Fitting a nanobody to BaeR

A tryptophan sits on a strand near the end of this target's chain, offering a broad aromatic surface beside a helix that carries both oily and charged side chains. The target is the transcriptional regulatory protein BaeR from Lachnospiraceae, possibly just one domain of it, and the binder is a 121-residue nanobody.

Target sequence: MVGKSECTVTPTEFRLLKILAENKGKLLTYDVLLEQLWDCNGQFVDKHTLAVNINRLRKKIEDAEHKYISNVYGMGYQWVG

Starting nanobody: QVQLVESGGGLVQAGGSLRLSCAASGYISSHYIMGWFRQAPGKEREGVAAMFWGNGKTLYADSVKGRFTISRDKGKNTVYLQMDSLKPEDTATYYCAAIDTGPYGTGEFQWGQGTQVTVSS

Residues are numbered sequentially along each chain, not by an antibody scheme. All structures and binding effects here were computed, and it would take experiments to confirm them.

In the starting model, the nanobody's Ile33, Phe52 and Thr101 gathered around that tryptophan, Trp79. CDR2 and the adjoining framework paired backbone to backbone with the target's Ser5, Cys7 and Val9, while CDR3 lay against its helix at Lys18, Ala21 and Glu22. In each round, a script made substitutions in the best design so far, the parent.

The first round tried I99K in CDR3, and the predicted strength of binding shrank sharply. Ile99 had rested against Ala21 and Glu22 on the target's helix, and with lysine there the complex could not be modelled reliably. A nearby glutamate might seem to invite a positive charge, but the spot probably suited a branched hydrocarbon better.

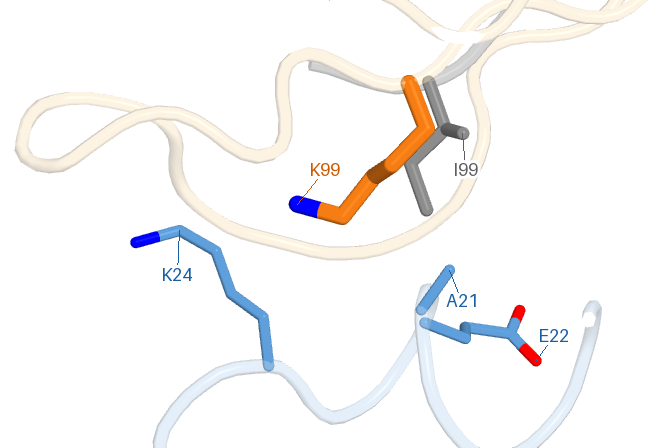
I99K near the target's Ala21, Glu22 and Lys24, with the old side chain gray, the new one orange and target residues blue. Each close-up shows one of several predicted models, with close polar atoms joined by dashes; the description keeps to bonds found in a majority of the models.

Round two brought T58A in CDR2, and my read of the prediction was a gain in affinity. Alanine kept threonine's backbone pairing with the target's Ser5 and Cys7 and its packing on Glu6, but gave up an additional hydrogen bond to the Ser5 backbone. The hydroxyl appeared dispensable, though the contacts did not explain why removing it helped. This variant became the parent.

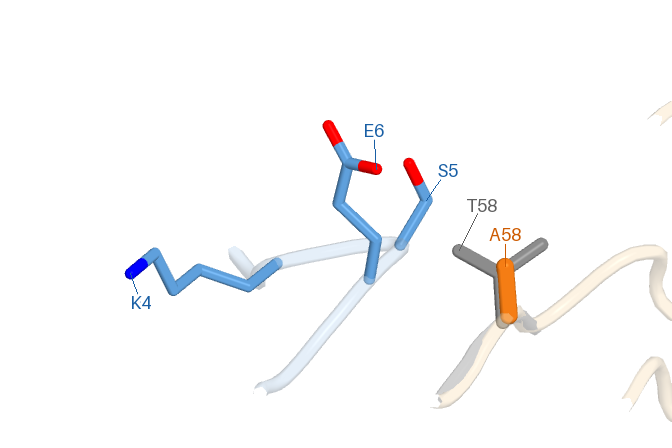
T58A beside the target's Lys4, Ser5 and Glu6.

The computed outcome for round three, A58V with G102E in CDR3, was a gain over the parent. Val58 made the same contacts as alanine, and its branched shape generally suits strands. Glu102 only grazed the target's Lys24, whereas glycine had hydrogen-bonded to it through the backbone.

Elsewhere, the nanobody's Asp100 gained a backbone bond to Lys24 as Gly105 lost one, and Thr101 left the target's Ala21. Pro103 settled on the target's Val80, and Asn55 bonded to its Tyr68. Neither substitution could be credited alone, and both were carried forward.

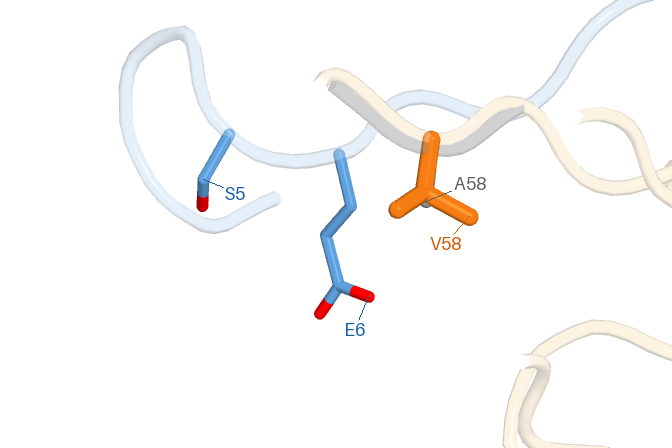
A58V beside the target's Ser5 and Glu6.

Grafting D100R and F109Y onto the parent in round four greatly loosened its predicted grip, leaving no dependable model of the complex. In CDR3, Asp100 had bonded through its backbone to the target's Lys24, and Phe109 had packed on Lys18 and Glu22. Arginine may have been repelled by the lysines, or tyrosine's hydroxyl may have lacked room.

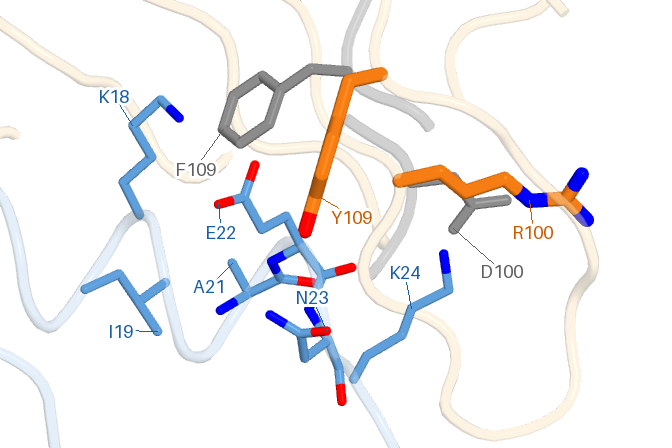
D100R and F109Y laid onto the parent's pose, near the target's Lys18, Glu22 and Lys24.

For round five's CDR3 variant, P103D, the modelled strength of binding fell steeply. Proline had packed against the target's Val80, while aspartate merely brushed Lys24. The nanobody also lost the hydrogen bonds from Asn55 to the target's Tyr68 and from the Gly107 backbone to Lys24. Proline probably supplied both a nonpolar contact and stiffness in the loop, and aspartate offered neither.

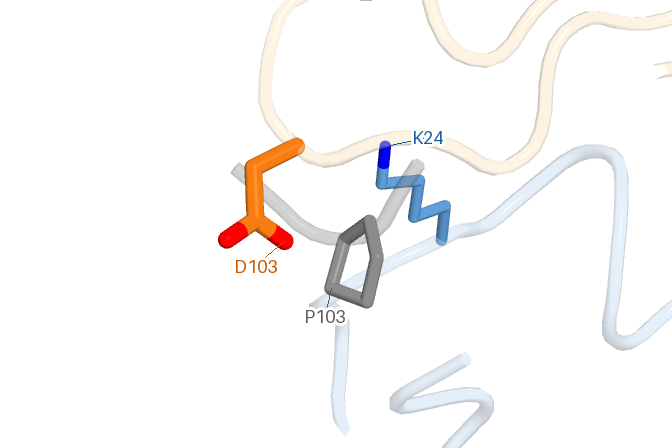
P103D near the target's Lys24, with the parent laid onto the variant's pose.

Round six paired F52A with N55V in CDR2, and the prediction pointed to a large loss in affinity. Phe52 had touched the target's Ile61, Tyr68 and Trp79, while Asn55 had packed on His66 and bonded to Tyr68. The variant had no trustworthy placement. Alanine likely left a hollow among those hydrophobic residues, and valine's side chain could not hydrogen-bond, so either might have mattered.

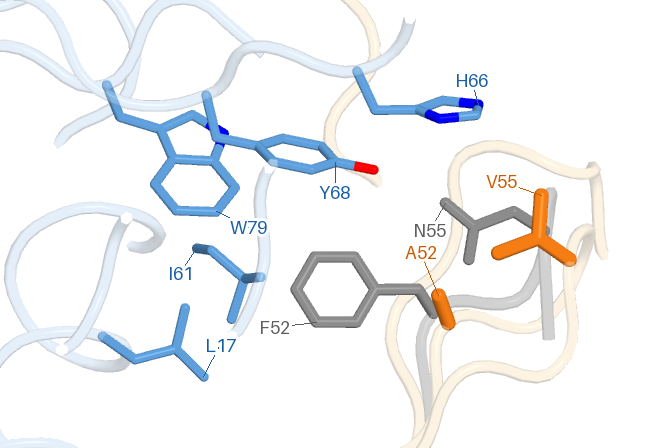
F52A and N55V among the target's Leu17, Ile61, His66, Tyr68 and Trp79.

Against the parent, round seven's L59E and T101I came out as a heavy predicted loss. Leu59 in CDR2 had nestled against the target's Val9 and Ile61, and Thr101 in CDR3 against Trp79. No convincing complex emerged. Burying a charge among hydrocarbon side chains is costly, which made glutamate the likelier culprit, although isoleucine was not tested separately.

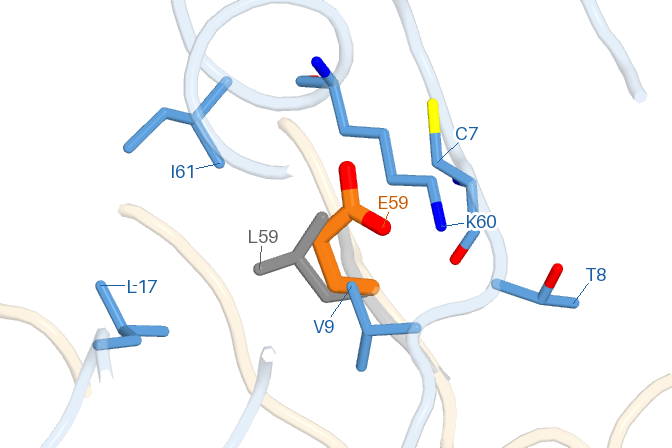
L59E laid onto the parent's pose, near the target's Val9, Leu17 and Ile61.

Adding F52W and D100Y in round eight weakened the expected grip severely, and the binding geometry became uncertain. Tryptophan kept position 52 aromatic but may have been too large for phenylalanine's place among the target's Ile61, Tyr68 and Trp79. Tyrosine could equally have disturbed CDR3, where Asp100's backbone had met the target's Lys24.

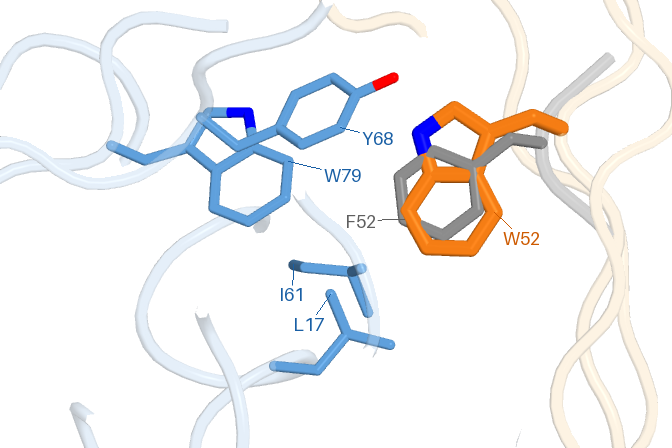
F52W among the target's Leu17, Ile61, Tyr68 and Trp79.

With H31N in round nine, the predicted strength of binding held about steady. Histidine and asparagine alike only skimmed the target's last residue, Gly81. This CDR1 position lay at the rim of the interface, where there was probably little to win or lose. The parent kept its histidine.

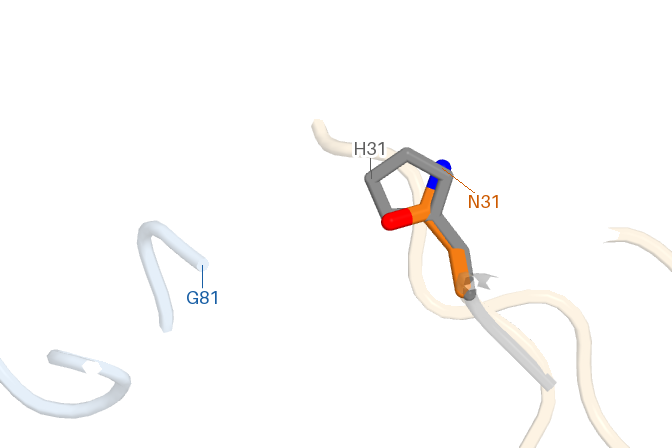
H31N beside the target's Gly81.

My read on round ten, A50S with D100Y, was a steep drop in predicted affinity. Ala50 in CDR2 had packed against the target's Phe14, and serine would put a hydroxyl on that nonpolar surface. But Asp100, with its backbone bond to the target's Lys24, was replaced too, and without a reliable model the effects could not be separated.

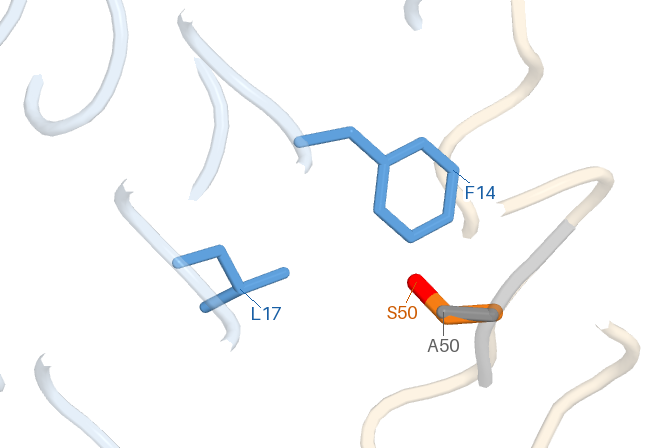
A50S beside the target's Phe14 and Leu17.

The computed result for K57G and D100G in round eleven was a major loss relative to the parent. Lys57 in CDR2 had leaned on the target's Ile61, and Asp100 had bonded to its Lys24. The variant found no credible binding position. Glycine removes the side chain and frees the backbone, so either loop may have become too floppy.

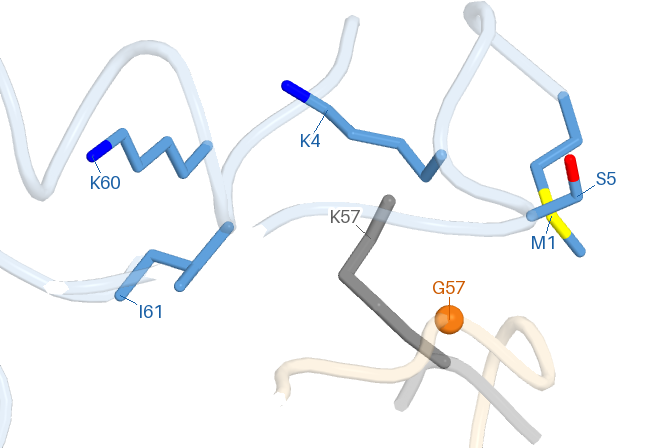
K57G near the target's Lys4, Ser5, Lys60 and Ile61.

Putting F52L and G56P into the parent's CDR2 in round twelve loosened its modelled grip. Leu52 still packed on the target's Tyr68 but no longer reached Ile61 or Trp79. Pro56 met the target's Gly3, where glycine had hardly touched Ser5.

The nanobody also gained hydrogen bonds from the Gly54 backbone to the target's His66 and from Asn55 to the Ile61 backbone, and Thr101 returned to Ala21. These additions apparently could not offset the reduced packing at position 52, or perhaps strain from the proline.

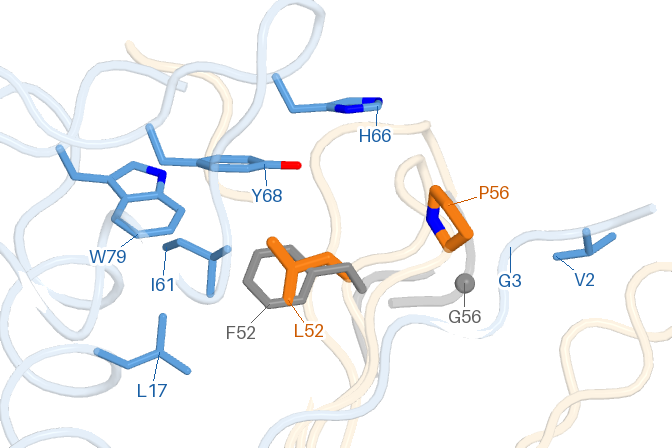
F52L and G56P with the target's Gly3, Ile61, His66, Tyr68 and Trp79.

For round thirteen's variant, I33L with L59Y, the expected strength of binding dropped far below the parent's. Ile33 in CDR1 had packed on the target's Trp79, and Leu59 on Val9 and Ile61. Both replacements were largely hydrophobic, yet no well-defined complex resulted. Shape may have mattered here, since leucine branches differently from isoleucine and tyrosine needs more space than leucine.

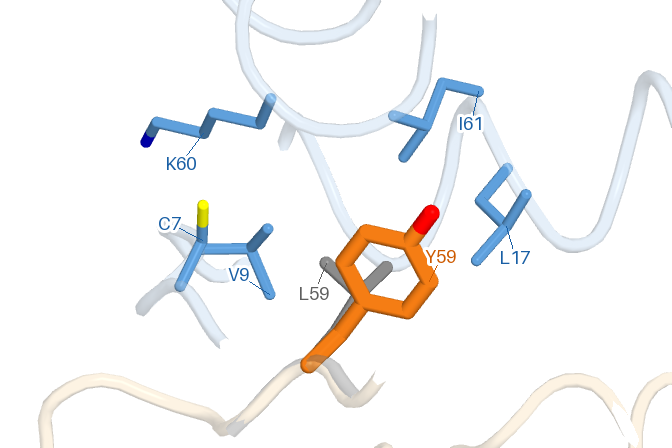
L59Y laid onto the parent's pose, near the target's Cys7, Val9 and Ile61.

Round fourteen combined F52V and V58Y, and I read the prediction as a large loss in affinity, with no reliable model to inspect. Valine was probably too short to span the target's Ile61, Tyr68 and Trp79 as Phe52 had. Tyrosine might also have upset Val58's pairing with the target's Ser5 and Cys7.

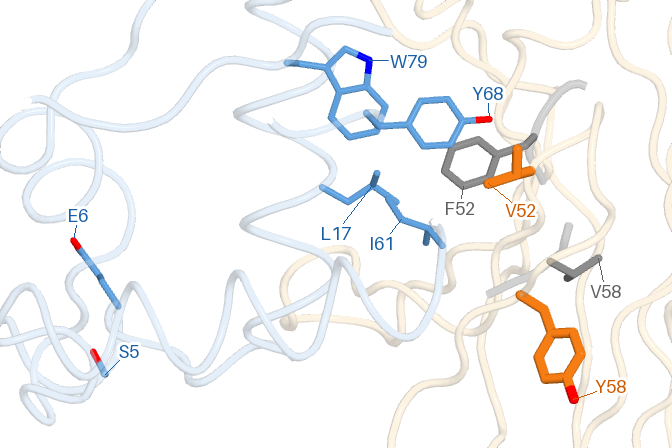
F52V and V58Y with the target's Ser5, Glu6, Ile61, Tyr68 and Trp79.

Measured against the parent, the computed outcome for E102G with F109L in round fifteen was a wash. Leu109 kept phenylalanine's contact with the target's Lys18 but not with Glu22. Gly102 and Gly105 regained their backbone bonds to the target's Lys24. Meanwhile the nanobody's Asp100 lost its own, Pro103 left Val80, and Asn55 let go of Tyr68. CDR3 seemed to have alternative arrangements of similar worth, and the parent stayed.

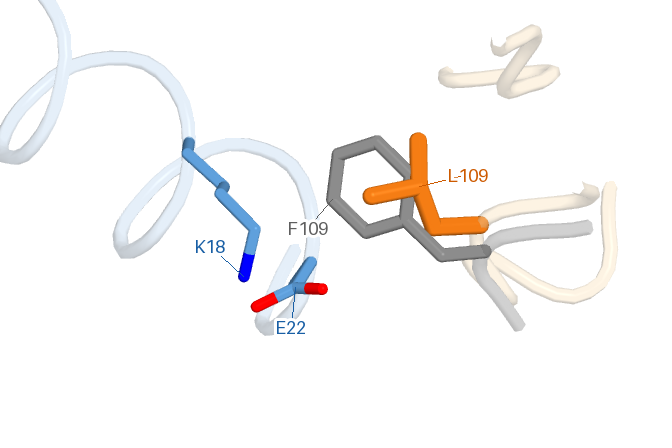
F109L beside the target's Lys18 and Glu22.

Grafting N55Y and F109L onto the parent in round sixteen improved its predicted grip. Like asparagine, Tyr55 packed on the target's His66. It traded the hydrogen bond to Tyr68 for packing against that ring, and bonded to Asp63 and the Ile61 backbone. Leu109 touched the target's Lys18 and Glu22, as phenylalanine had. The nanobody's Lys57 gained a contact with Ser5 and a bond to the Lys60 backbone.

Tyrosine's combination of ring and hydroxyl was the more plausible source of the gain, but it was never tried alone. Both substitutions were kept.

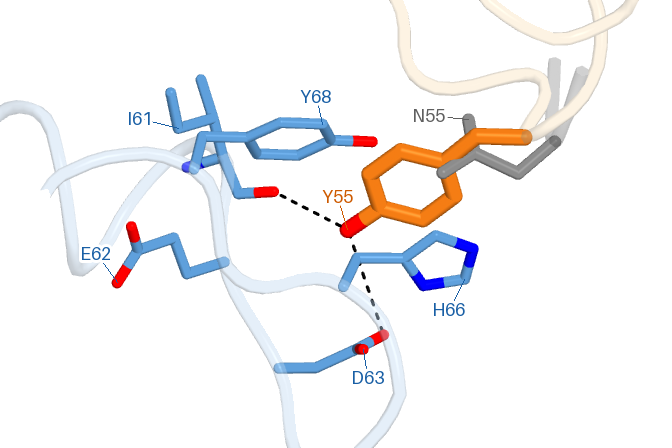
N55Y among the target's Ile61, Glu62, Asp63, His66 and Tyr68.

That variant was the best overall. It carried N55Y, T58V, G102E and F109L, had a confidently modelled interface, and was predicted to bind far better than the starting nanobody.

Final nanobody: QVQLVESGGGLVQAGGSLRLSCAASGYISSHYIMGWFRQAPGKEREGVAAMFWGYGKVLYADSVKGRFTISRDKGKNTVYLQMDSLKPEDTATYYCAAIDTEPYGTGELQWGQGTQVTVSS

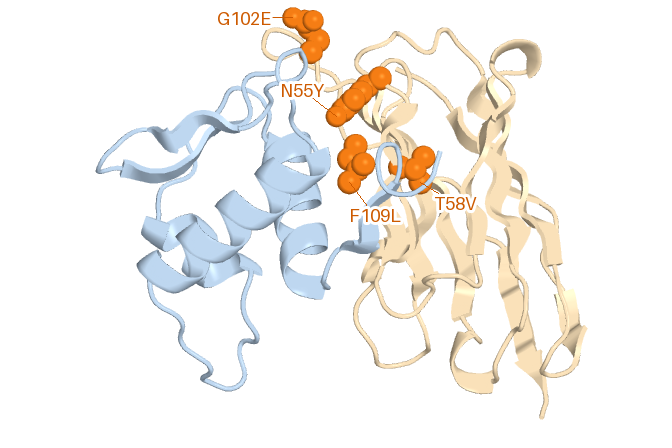
The final complex, with the target pale blue, the nanobody pale orange and side chains that differ from the start as orange spheres.

For this target, the predictions favored a closely fitted hydrophobic center: the binder's Phe52 against Ile61, Tyr68 and Trp79, flanked by Ile33 and Thr101 on Trp79, Leu59 on Val9 and Ile61, and Ala50 on Phe14. Beside it, they favored backbone pairing with the target's strand through binder positions 58, 60 and 62, with a small nonpolar residue at 58. Tyrosine at 55 suited the target's loop around Asp63 and His66.

Along the target's helix, the favored binder had Ile99 on Ala21 and Glu22, leucine or phenylalanine at 109 on Lys18, and a framework salt bridge from Glu44 to Arg15. Further along, it kept Pro103 by the target's Val80 and CDR3 backbone contact with Lys24. Binder positions 31 and 102 appeared more forgiving.

The clearest things to avoid were lysine at binder position 99 and aspartate at 103, each a charge in place of a nonpolar contact. Every variant that replaced Phe52, Leu59 or Asp100 also lost predicted affinity. Those changes always came with a second substitution, so the case for keeping each residue is suggestive rather than settled.